The starting design is a 65-residue helical minibinder, modelled against an M67 family metallopeptidase from Emcibacteraceae (the target sequence may be a single domain of it).

Target sequence: MTLRVPRSCLDQIRAAGQDAYPLEACGLLIGRDGEVMQVVPADNISATPDKAFEVDPQTLIHWQKKLRGTGRCILGSYHSHPDHPAAPSGRDRVRITEDGQLWVILSVTPDGAGEINFFQAQEGDFAPLKVSVF

Starting binder: MDERSLEIWRELFEKYGPEDYKDIFDLFKYFVQRRLGRKLSEEEAKELFEEYARENGIKGFRLKQ

The binder's first two helices straddle the target helix that carries Pro57, Leu60 and Ile61, covering it with Ile8, Trp9, Leu12, Ile24 and Leu27. At the rim, binder Asp20, Asp23 and Arg34 form salt bridges with target Lys65, Arg68 and Glu54, respectively. All structures here are computed, and every statement about binding is a prediction from a modelled interface, not a measurement. Each candidate is built from, and compared with, the best design so far, called the reference.

The first candidate, D23L with K39N, ranks about level with the start, which stays the reference. In helix 2, Leu23 still touches target Ile61 but cannot pair with Arg68. The shorter Asn39, in a loop, only grazes target Thr97. The lost salt bridge seems dispensable in this setting.

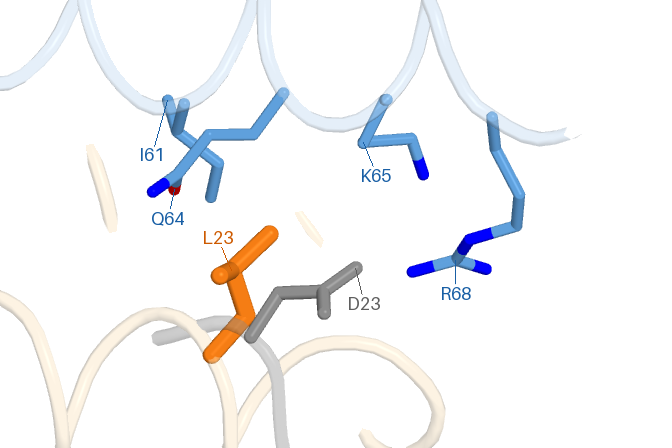
D23L near target Ile61, Gln64, Lys65 and Arg68, with the old side chain gray, the new one orange and target residues blue. The close-ups each come from a single predicted structure, whose polar contacts are dashed; a bond that most other predictions lack is treated as absent in the text.

With D20F and R35Y, predicted affinity is lower. The candidate cannot be placed reliably, so its contacts are unknown. Phenylalanine removes the loop charge that pairs Asp20 with target Lys65, a plausible cost, though the tyrosine in helix 2, where Arg35 skims target Glu54, may also matter.

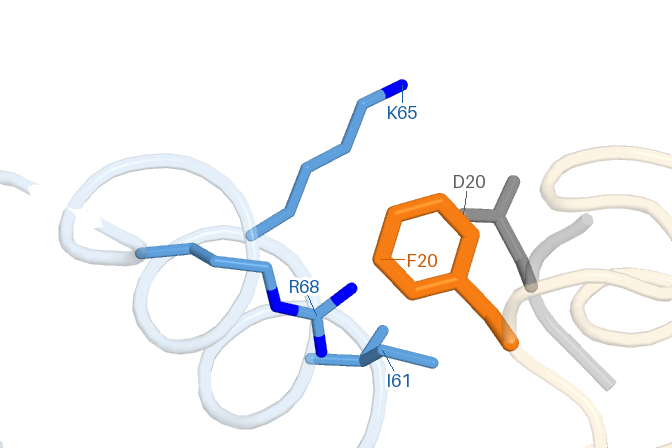
D20F beside target Ile61, Lys65 and Arg68.

Combining R4K, R10K and L27V gives a candidate expected to be a much stronger binder, and it becomes the reference. In helix 1, Lys4 settles against target Ile45, which arginine only brushed, while position 10 stays out of the interface. Val27 in helix 2 adds target Pro57 to the leucine's contacts with Leu60 and Ile61, and binder Asp23 gains a hydrogen bond to target Gln64. The smaller valine may let the helices seat more closely, but its share is not isolated.

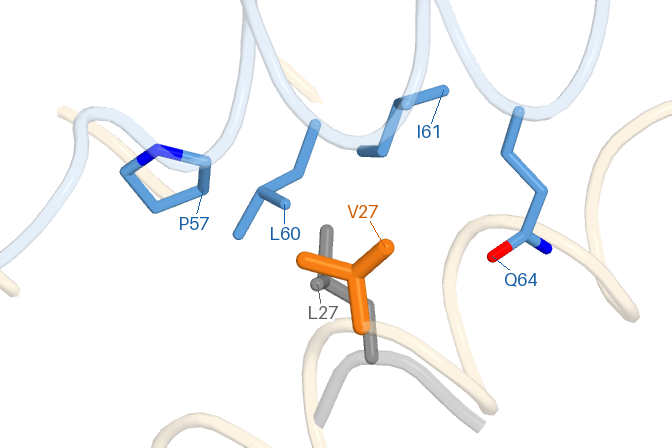
L27V among target Pro57, Leu60, Ile61 and Gln64.

Computed binding goes down with I8A, I24V and Q33E. Ala8 in helix 1 loses target Pro57 and most of its hold on Ile45. In helix 2, Val24 and Glu33 retain target Ile61 and Thr97, but Arg34 loses its hydrogen bond to the target's Phe53 backbone. Thinner packing could explain the drop.

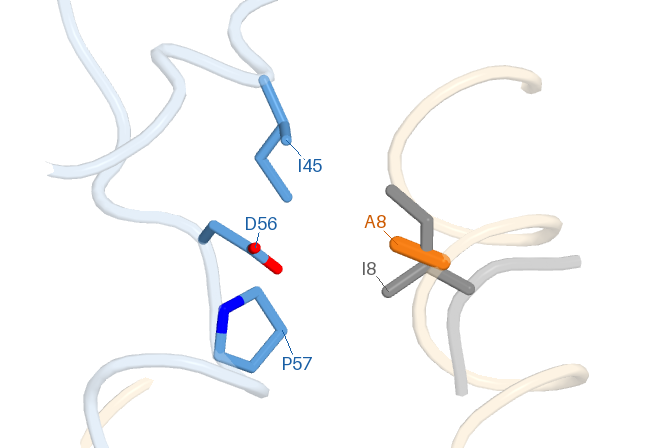
I8A next to target Ile45, Asp56 and Pro57.

The candidate carrying K4R, V27L and Q33R ranks far lower and has no dependable binding geometry. It reverses two accepted replacements and puts arginine where glutamine meets target Thr97. That fits a preference for Lys4 or Val27, although Arg33 could share the blame.

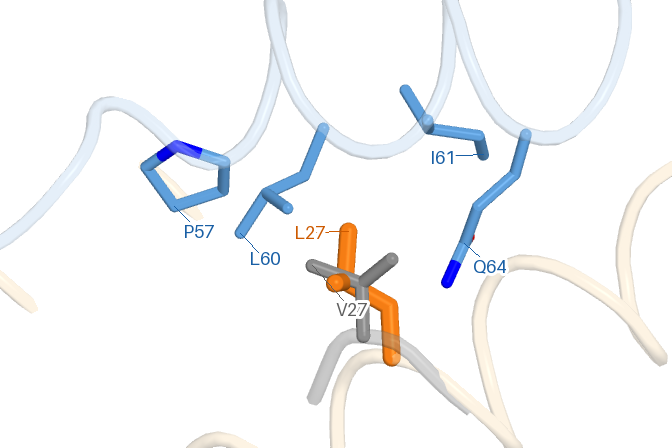
V27L with target Pro57, Leu60, Ile61 and Gln64.

D20Q, V27I and R34F together lower predicted affinity. Neutral Gln20 gives up the salt bridge to target Lys65, and the larger Ile27 reaches target Gln64 as binder Asp23 loses its hydrogen bond there. Phe34 in helix 2 finds target Trp103 but forfeits the arginine's bonds to Glu54 and the Phe53 backbone. The added nonpolar contact apparently does not repay the polar losses.

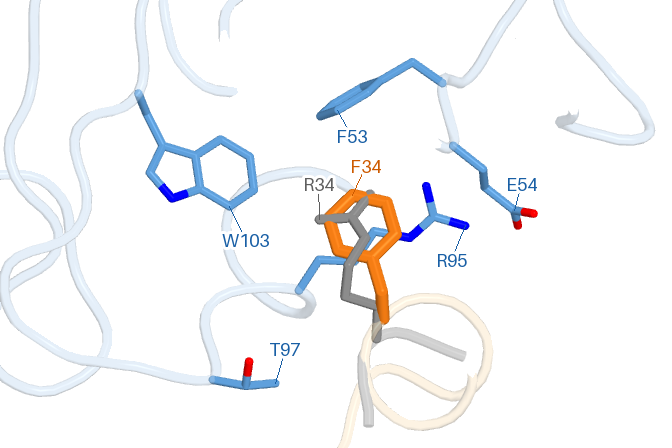
R34F amid target Phe53, Glu54, Arg95, Thr97 and Trp103.

Pairing Y16P with R34Y is expected to make a far weaker binder, and its placement is uncertain. Proline removes the ring that rests on target Ile61 and may distort the loop between the first two helices. Tyr34 cannot supply the positive charge that target Glu54 pairs with.

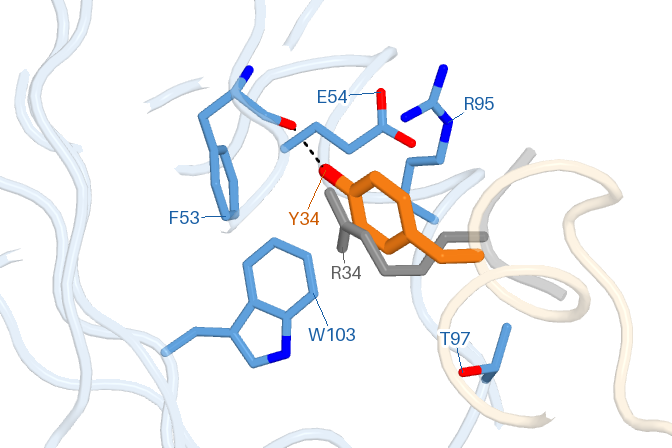
R34Y facing target Phe53, Glu54, Arg95, Thr97 and Trp103.

With E11K, L12A and I24V, computed binding goes up, and all three enter the reference. In helix 1, Lys11 makes glancing contact with target Gln58, while Ala12 retains only a trace of the leucine's packing against Pro57, Gln58 and Ile61. Val24 still meets target Ile61. These contacts do not explain the gain, though relief of crowding is possible.

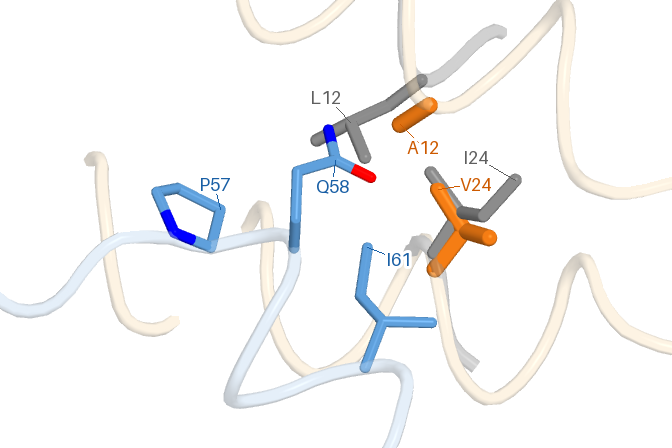
L12A and I24V around target Pro57, Gln58 and Ile61.

Y16F, D23K and F31V yield a candidate that ranks far lower, with no trustworthy model of the complex. Lys23 replaces an acid bonded to target Gln64 and Arg68, so repulsion from Arg68 is plausible. Val31 removes a helix 2 ring lying against target Glu54 and Pro57, whereas Phe16 drops only a hydroxyl.

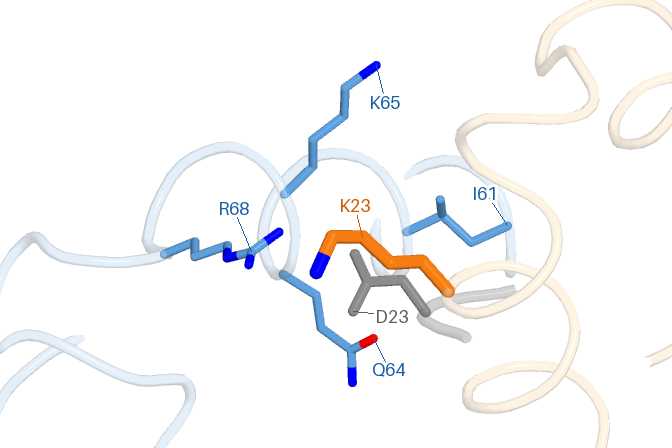
D23K near target Ile61, Gln64, Lys65 and Arg68.

Predicted affinity is higher with I8A, Q33E and Y52F, making this the reference. Ala8 now keeps both target Ile45 and Pro57, and binder Lys4 gains hydrogen bonds to the target backbone at Asn44 and Ser46. Glu33 sits near the like-charged target Glu98, but binder Lys39 pairs with that acid. Phe52 in helix 3 makes no lasting target contact. I8A and Q33E were part of an earlier loss, so their effect appears to depend on the surrounding sequence.

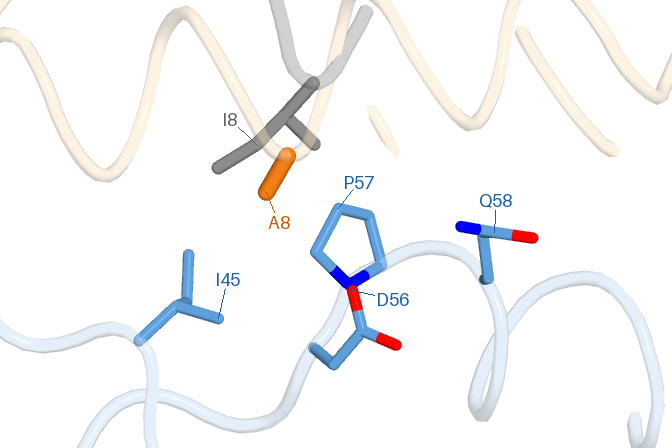
I8A beside target Ile45, Asp56, Pro57 and Gln58.

A8F, E33D and R35K send computed binding sharply down. Phe8 leaves target Ile45 for Gln58 and Ile61, and binder Lys4 loses its bond to target Asn44, suggesting that the ring displaces helix 1. Asp33 touches target Thr97, while Lys35 fails to keep the salt bridge Arg35 now makes with target Glu54.

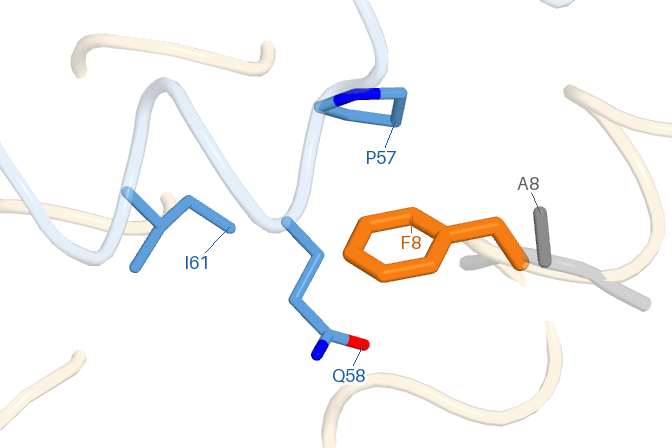
A8F with target Pro57, Gln58 and Ile61, the old binder laid onto the new pose.

The combination of D2V, K4Q and K39Y is expected to be a much weaker binder. Val2, near the N terminus, loses target Ala47. Gln4 touches that alanine instead, abandoning Ile45 and the bonds to Asn44 and Ser46. Tyr39 trades the salt bridge with target Glu98 for backbone hydrogen bonds. Losing the lysine's hold at position 4 is a likely contributor.

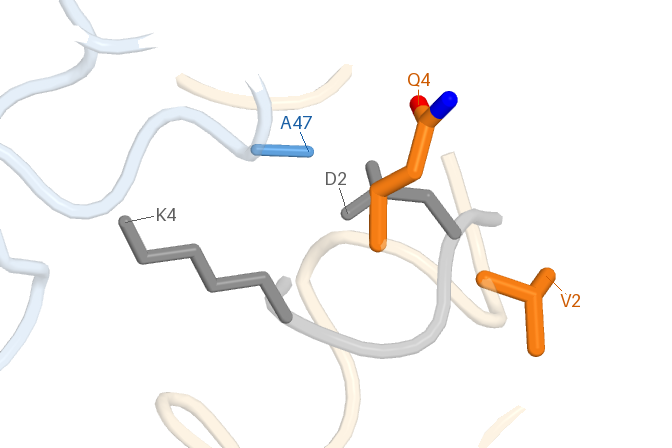
K4Q and D2V by target Ala47, the old binder laid onto the new pose.

Y16F with R35Q leaves predicted affinity essentially unchanged, and neither is kept. Phe16 stays on target Ile61 and adds Gln58 and His62, while Gln35 meets target Glu54 through a hydrogen bond instead of a salt bridge. This tolerance points to D23K or F31V in the earlier loss involving Y16F.

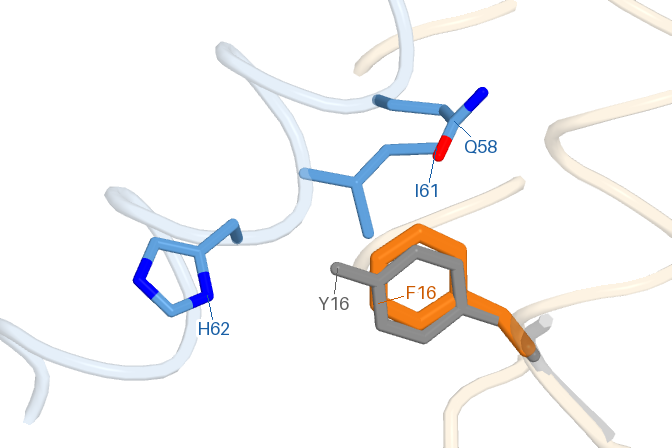
Y16F against target Gln58, Ile61 and His62.

With A12L and F31I, the candidate ranks far lower. Leu12 regains target Pro57 and Ile61, and Ile31 moves from target Glu54 to Pro57 and Leu60. Despite these nonpolar contacts, the restored bulk at 12 or the missing flat ring at 31 may spoil the fit.

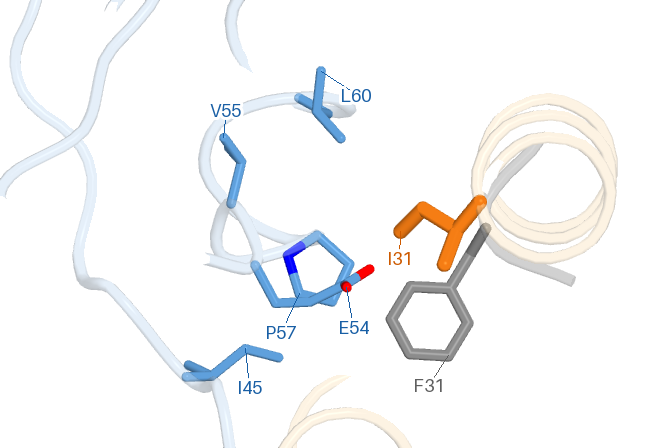
F31I among target Ile45, Glu54, Val55, Pro57 and Leu60.

Predicted affinity is much lower with K4M, K11E and K15L, all in helix 1. Met4 preserves contact with target Ile45 but has no amino group for the backbone of Asn44 and Ser46. Glu11 and Leu15 both engage target Gln58 more than the lysines did, while binder Val27 loses target Pro57. The Lys4 hydrogen bonds again look valuable.

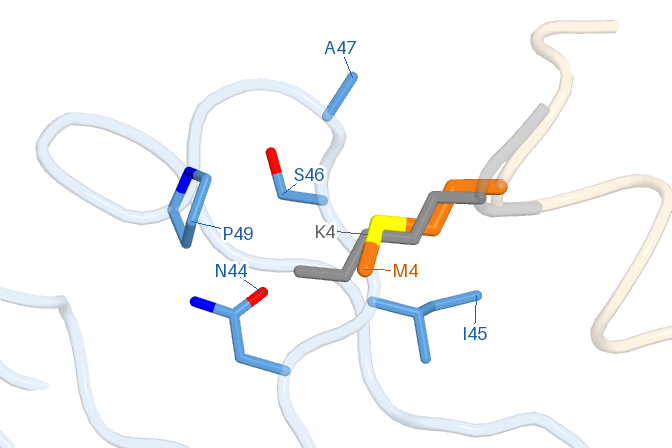
K4M alongside target Asn44, Ile45, Ser46, Ala47 and Pro49.

Y21L and E33K, both in helix 2, raise computed binding and are kept. Position 21 has no consistent target contact before or after. Lys33 lies against target Thr97 and removes the like-charge pairing with Glu98. Binder Tyr30 also reaches Thr97, and Arg34 regains the target's Phe53 backbone, although the Arg35 and Lys39 salt bridges disappear. Charge relief may help, but an indirect effect of Leu21 cannot be excluded.

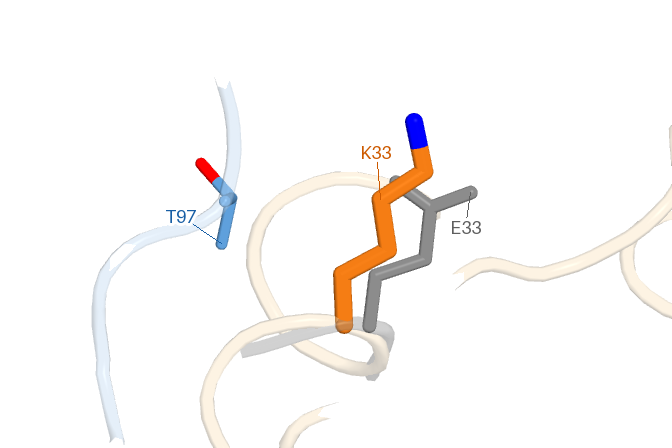
E33K next to target Thr97.

That candidate is the best overall and ranks far above the start, with a confidently predicted interface.

Final binder: MDEKSLEAWKKAFEKYGPEDLKDVFDVFKYFVKRRLGRKLSEEEAKELFEEFARENGIKGFRLKQ

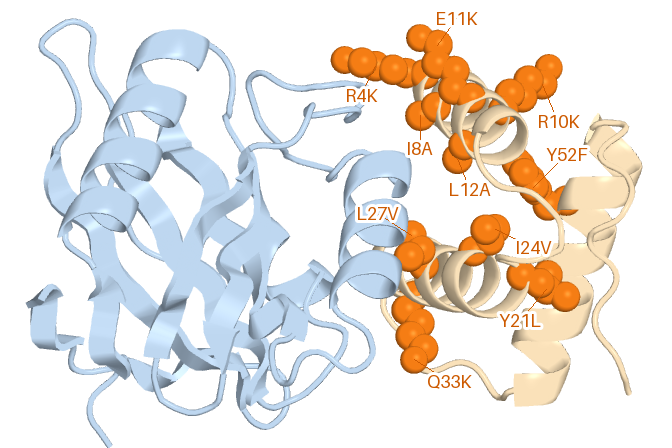
The final complex, with the target pale blue, the binder pale orange and side chains that differ from the start as orange spheres.

Because replacements come in groups, preferences at single positions remain inferences. The predictions favor compact nonpolar side chains around the target's Pro57, Leu60 and Ile61: alanine at binder positions 8 and 12 and valine at 24 and 27, flanked by Trp9, an aromatic ring at 16 and Phe31. At the edges, they favor binder Lys4 for the target backbone at Asn44 and Ser46, Asp20 and Asp23 facing target Lys65 and Arg68, and Arg34 for target Glu54 and the Phe53 backbone. Binder Tyr30 and Lys33 cover target Thr97. The changes to avoid, going by the lower-ranked candidates, are replacing Lys4 or Asp20, a ring at 8 or 34, added bulk at 12 or 27, proline at 16, positive charge at 23, and valine or isoleucine at 31.